# Side-chain swaps in a minibinder for a rubrerythrin domain

The target was a bacterial rubrerythrin diiron-binding domain-containing protein.

Target sequence: MQLNTSASVISFAKQLEADSASFYDKMAERYPKAAELFLAISKENSKYTMMIQRAYYGVITDAIEGCFAFSVKTDKYTFEKEPGKELDYTDALKQAIDIEEKLISFYTDAAEQSKAFMADVPRTFLIVAKKRKAREDKLRMLLKET

Starting binder: QTLAERVKNMSPEEKAQLQKEAAERYKFVDPNSPKFKKRMQEFIEKADNGKQFDPDSERIILSYVLQLQQ

Predicted starting complex, target first:
């Protein structure tokens, strides 16, 4: 599916954040020893959604005027909402890292496509990508401890 | 049919959904600001003169029209 509008790309970003939060909620259920960490990570996603909404609605009249500027293929960024059923903790962490790489790629690509016309929105996408990179680095440190 | 006529013909349930959508946006943007009002009036005029907006932008404009009618 290809998304061409600012509204559809923002809606997709919110869906990706919700799906990622679900994944970490399931990680917390399945791996109780690290549950506190995964629930905290899941909660961070709502902060990213809020940042994106604030930036988008701050320029909403410009976004309406330029509404067909995107070309985002959703299949490139989708992922499973829960860890694989029979994965051990190490492989589940690898799945989490792969999800973070997909989100980083999405925000990087969305920022590039919107940089000419959406003021603070591309900057906000890149800030969220950086926060997810920091999360990915933390997950990689956990992976080394397994 | 103008956007004003479309909104007047909406069911109470459809109007309630537009108001719900608008409430989420208005956490981040002041719908009473002069800039917002001016831009929304421009969009209404363009839509009534045949310009097509994407569905989500149209919902934003329709919710503003509903606000004007209340």
């Amino acid at each position: 599916m290809q998304l061409n509008t600012s509204a559809s790309v923002i809606s997709f970003a919110k869906q990706l954040e919700a799906d990622s939060a679900s994944f970490y909620d399931k990680m917390a259920e399945r791996y109780p020893k690290a549950a506190e960490l995964f629930l905290a990570i899941s909660k961070e996603n709502s902060k990213y959604t809020m940042m994106i909404q604030r930036a988008y609605y701050g320029v909403i009249t410009d976004a309406i005027e330029g509404c067909f500027a995107f070309s985002v293929k959703t299949d490139k960024y989708t992922f499973e909402k829960e860890p694989g059923k029979e994965l051990d903790y190490t492989d589940a962490l690898k799945q989490a890292i792969d999800i973070e790489e997909k989100l980083i790629s999405f925000y990087t690509d969305a920022a590039e496509q919107s940089k000419a016309f959406m003021a603070d929105v591309p900057r906000t996408f890149l800030i969220v990508a950086k926060k997810r990179k920091a999360r990915e680095d933390k997950l990689r440190m956990l992976l080394k401890e397994t | 049919q103008t956007l004003a006529e479309r909104v007047k013909n909406m069911s109470p349930e459809e109007k309630a959904q537009l108001q719900k959508e608008a409430a989420e946006r208005y956490k981040f943007v002041d719908p009473n600001s002069p800039k917002f009002k001016k831009r929304m009036q421009e969009f209404i005029e363009k839509a009534d003169n045949g310009k097509q907006f994407d569905p989500d932008s149209e919902r934003i404009i329709l919710s503003y029209v509903l606000q004007l009618q209340q």

All structures and binding effects here are model predictions, so experiments might show something different.

## Trial 1

F28->N + R39->Y + D54->S was predicted to be strongly deleterious, and the starting binder remained the parent sequence. Binder F28 had lain against target M50, Q53, R54 and Y57, binder R39 had formed a salt bridge with target E65, and binder D54 had touched target T5, C67 and F68. The variant could not be placed reliably, perhaps because it gave up an aromatic ring and two interface charges at once.

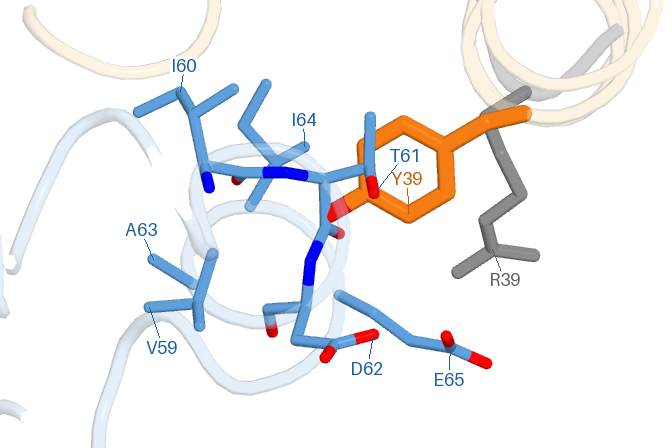
R39->Y overlaid on the parent's pose near target T61, D62 and E65, with the old side chain gray, the new one orange and target residues blue. Only one of the repeated predictions is pictured each time, with dashes for its possible hydrogen bonds; the discussion ignores those that don't recur across predictions.

## Trial 2

With Q52->K + D56->E + Y64->F, predicted affinity rose, and the variant became the parent sequence. Binder position 56 kept its charge and its contact with target A7 while growing by one methylene. Binder positions 52 and 64 had no consistent target contact before or after, so the contacts did not explain the gain.

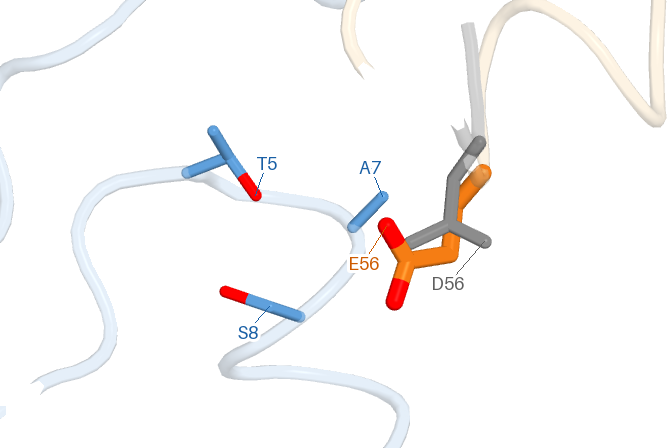
D56->E beside target T5, A7 and S8.

## Trial 3

Q19->E + V29->I + S57->L was predicted to be neutral and was not kept. Binder position 19 stayed off the interface, position 29 stayed on target Y57, and position 57 traded target I64 for I60.

The pose shifted, giving binder D54 hydrogen bonds to target Y56 and the A7 backbone. Binder R39 gained one to the target T61 backbone but lost its packing there and its salt bridge to E65, which binder F43 also left. Gains and losses may have cancelled.

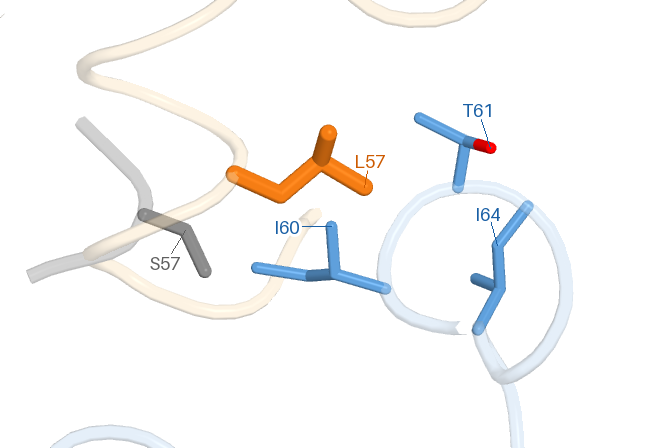
S57->L among target I60, T61 and I64.

## Trial 4

Predicted affinity fell sharply with D54->N + E56->I, leaving the parent sequence unchanged. Binder D54 had touched target T5 and F68, and binder E56 had touched target A7. No dependable pose emerged without them. Asparagine nearly matches aspartate in shape, so charge may have mattered, although the isoleucine could equally have been responsible.

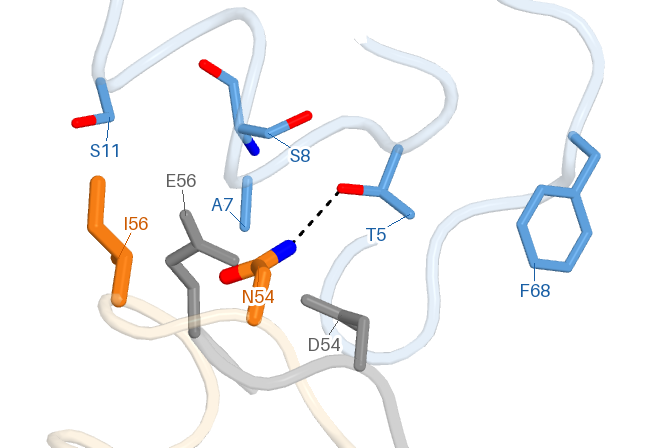
D54->N + E56->I near target T5, A7 and F68.

## Trial 5

F28->W + R39->Y was predicted to be highly deleterious and was discarded, with no trustworthy pose. Tryptophan preserved aromatic character at binder position 28 but may have been too bulky for the patch around target M50 and Y57. Tyrosine at binder position 39 could not replace arginine's salt bridge to target E65, so either swap was a plausible cause.

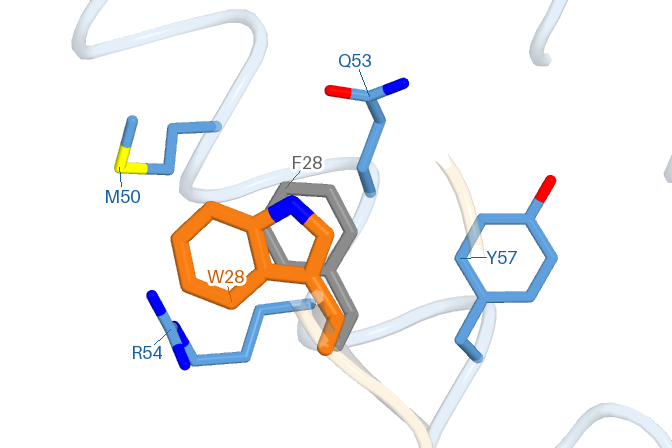
F28->W overlaid on the parent's pose beside target M50, Q53, R54 and Y57.

## Trial 6

Y26->S + S57->L raised predicted affinity and gave a new parent sequence. Binder L57 reached both I60 and I64 of the target, a natural hydrophobic match, whereas serine had touched only I64. The pose shifted, and binder D54 now packed against target A7 and hydrogen-bonded to the S6 and A7 backbone. Binder R39, F43 and K46 all lost contact with target E65.

The same leucine had appeared in the neutral third trial, so its companion swaps probably mattered, even though binder position 26 made no steady target contact with either side chain.

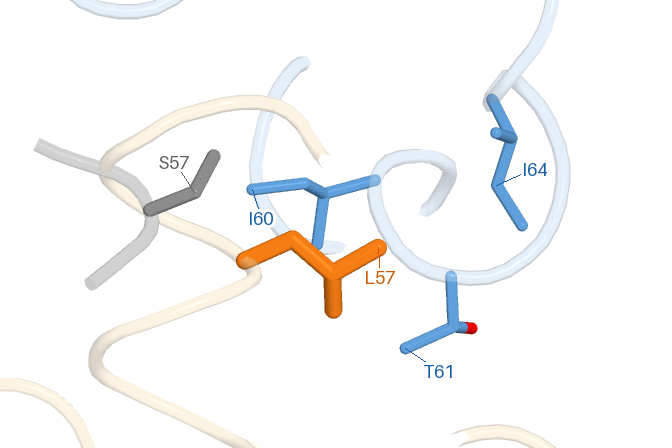
S57->L next to target I60, T61 and I64.

## Trial 7

For R39->H + K51->W, predicted affinity dropped steeply, and the parent sequence stood. Binder R39 had by now formed a salt bridge with target D62, which a shorter, mostly uncharged histidine would be unlikely to maintain. Binder K51 had only grazed target I64, but tryptophan added considerable bulk there. The variant had no reliable pose to distinguish these explanations.

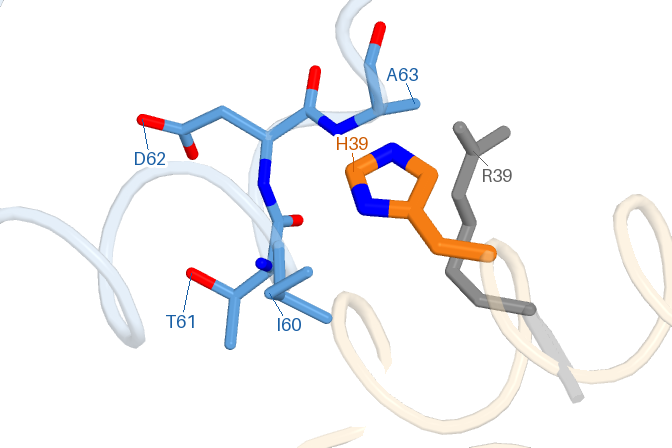
R39->H near target I60, T61 and D62.

## Trial 8

F28->H + V29->T + F53->Y was predicted to be severely deleterious and was dropped. Binder F28 and V29 had shared target Y57, while binder F53 had rested on target I64. Each swap roughly preserved shape but added polarity. Burying polar groups without partners is costly, which may explain why no convincing pose was found.

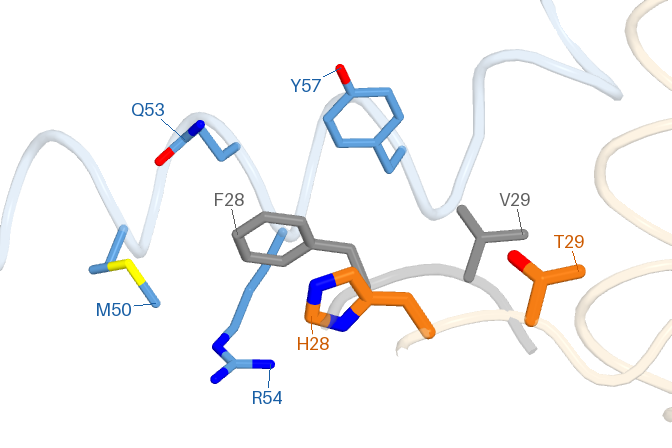
F28->H + V29->T overlaid on the parent's pose by target M50, Q53, R54 and Y57.

## Trial 9

A large fall in predicted affinity followed K52->D + E56->L, so neither swap was kept. In the parent sequence, binder E56 now lay along target Y56, Y57 and I60 and hydrogen-bonded to Y57. Leucine could offer packing but no side-chain hydrogen bond. The other swap reversed the charge of binder K52, which had just brushed target F68, and the variant's position was left uncertain.

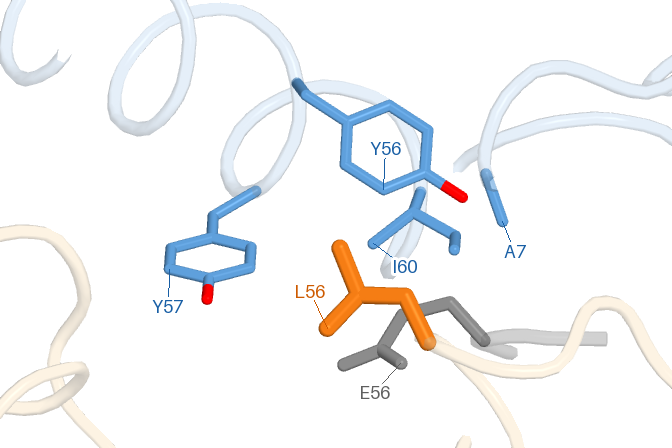
E56->L among target A7, Y56, Y57 and I60.

## Trial 10

V29->I + F43->L + I60->V was predicted to be beneficial, and all three swaps entered the parent sequence. Binder I29 stayed on target Y57. Binder L43 kept target T61 but let go of I64, and binder V60 lost the contacts that isoleucine had made with target Y57 and I60.

Meanwhile, binder M40 and L57 gained packing against target T61. The two smaller side chains may have let their neighbours settle around that threonine, although no swap was tested alone.

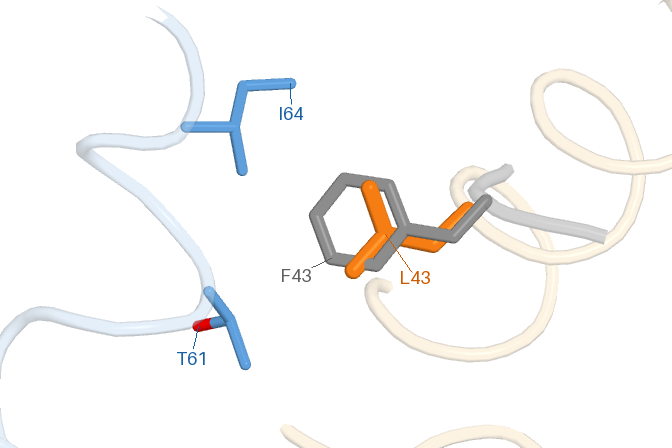
F43->L beside target T61 and I64.

## Trial 11

Predicted affinity fell far below that of the parent sequence with K27->S + D54->S + E56->I, which was set aside without a credible pose. Binder K27 had no regular target contact. Binder D54, however, had hydrogen-bonded to target Y56 and the S6 and A7 backbone, and binder E56 to target Y57. A short serine and a nonpolar isoleucine probably could not sustain that network.

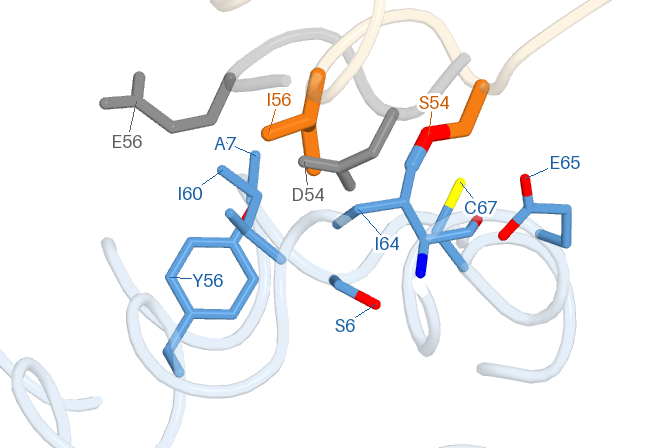
D54->S + E56->I near target S6, A7, Y56 and I60.

## Trial 12

K52->Q + L57->I was predicted to be strongly deleterious, and the parent sequence was retained. Binder K52 had scarcely touched target F68, whereas binder L57 had packed against target I60 and T61. Isoleucine branches closer to the backbone than leucine, which might have disturbed that fit or the binder's helix. With no reliable pose, a role for the lost lysine could not be excluded.

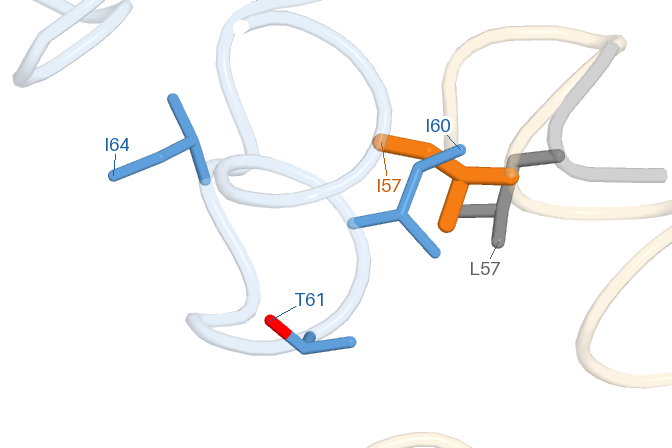
L57->I by target I60, T61 and I64.

## Trial 13

F28->I + K51->D lowered predicted affinity greatly and was not carried forward. The variant could not be placed with confidence. Isoleucine stayed hydrophobic but lacked the flat ring with which binder F28 had covered target M50, Q53, R54 and Y57. Binder K51 had only skimmed target I64, yet an aspartate there might have been repelled by neighbouring target E65.

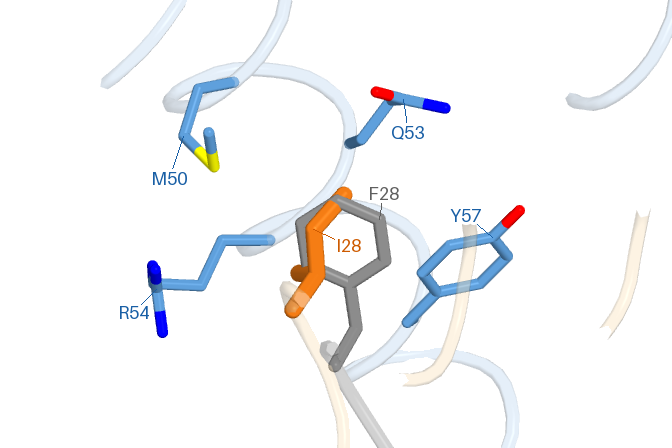
F28->I facing target M50, Q53, R54 and Y57.

## Trial 14

With R25->Q + D54->M + E56->R, predicted affinity plunged, and the parent sequence stayed in place. Binder R25 had leaned on target Y57, and glutamine shortened its reach. Methionine and arginine replaced the two binder carboxylates that had hydrogen-bonded to the target's tyrosines and its S6 and A7 backbone. Losing these acceptors was a plausible reason for the lack of a dependable pose.

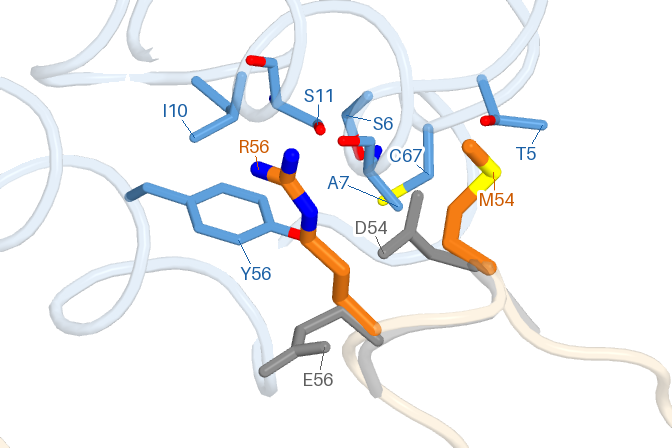
D54->M + E56->R overlaid on the parent's pose near target S6, A7, Y56 and C67.

## Trial 15

K52->D + L57->T was predicted to be highly deleterious and was rejected, again without a convincing pose. Threonine offered less nonpolar surface to target I60 and T61 than binder L57 had. Serine had been tolerated there earlier, so branching near the backbone was a likelier problem than polarity alone. As in trial 12, the binder also lost K52, at the edge of target F68, which confounded the result.

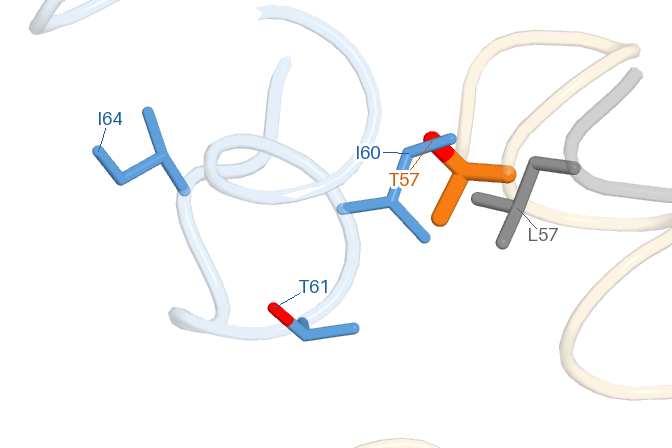
L57->T alongside target I60, T61 and I64.

## Trial 16

Predicted affinity rose with K37->Q + K46->M, and both swaps were kept. Binder position 37 remained off the interface, and M46 only grazed target I64, as lysine had. The new contact lay elsewhere, in a salt bridge from binder K51 to target E65. Removing two positive charges may have helped K51 settle into that pairing.

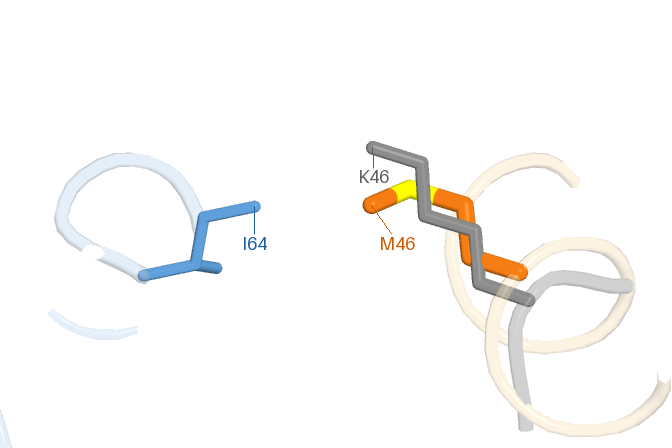
K46->M next to target I64.

## What this target wants from a binder

The best design combined the swaps from trials 2, 6, 10 and 16. Its modelled interface was confident, and it was predicted to be a large improvement on the start.

Final binder: QTLAERVKNMSPEEKAQLQKEAAERSKFIDPNSPKFQKRMQELIEMADNGKKFDPELERVILSFVLQLQQ

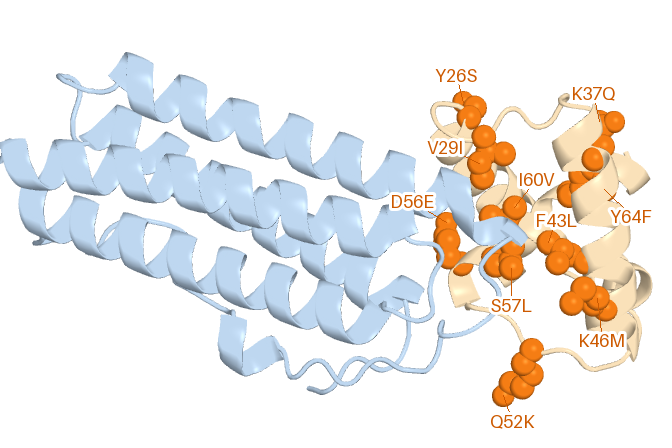
The whole final complex, with the target pale blue, the binder pale orange and side chains that differ from the start as orange spheres.

The predictions favored phenylalanine at binder position 28, spanning target M50, Q53, R54 and Y57, with binder R25 and I29 also against Y57. They favored nonpolar packing around target I60, T61 and I64, supplied by binder M40, L43, F53 and L57. Smaller side chains were accommodated at binder positions 43 and 60.

The preferred polar contacts came from two acidic and two basic residues. Binder D54 hydrogen-bonded to target Y56 and the S6 and A7 backbone, and binder E56 to target Y57. Binder R39 paired with target D62 and the T61 backbone, while binder K51 paired with target E65.

The predictions argued against replacing binder F28, R39 or D54, removing the acid at position 56, or putting isoleucine or threonine at position 57. Variants that gave up binder K51 or K52 also fared poorly. Every trial combined several swaps, so these preferences were patterns across variants, and no single swap's effect was established.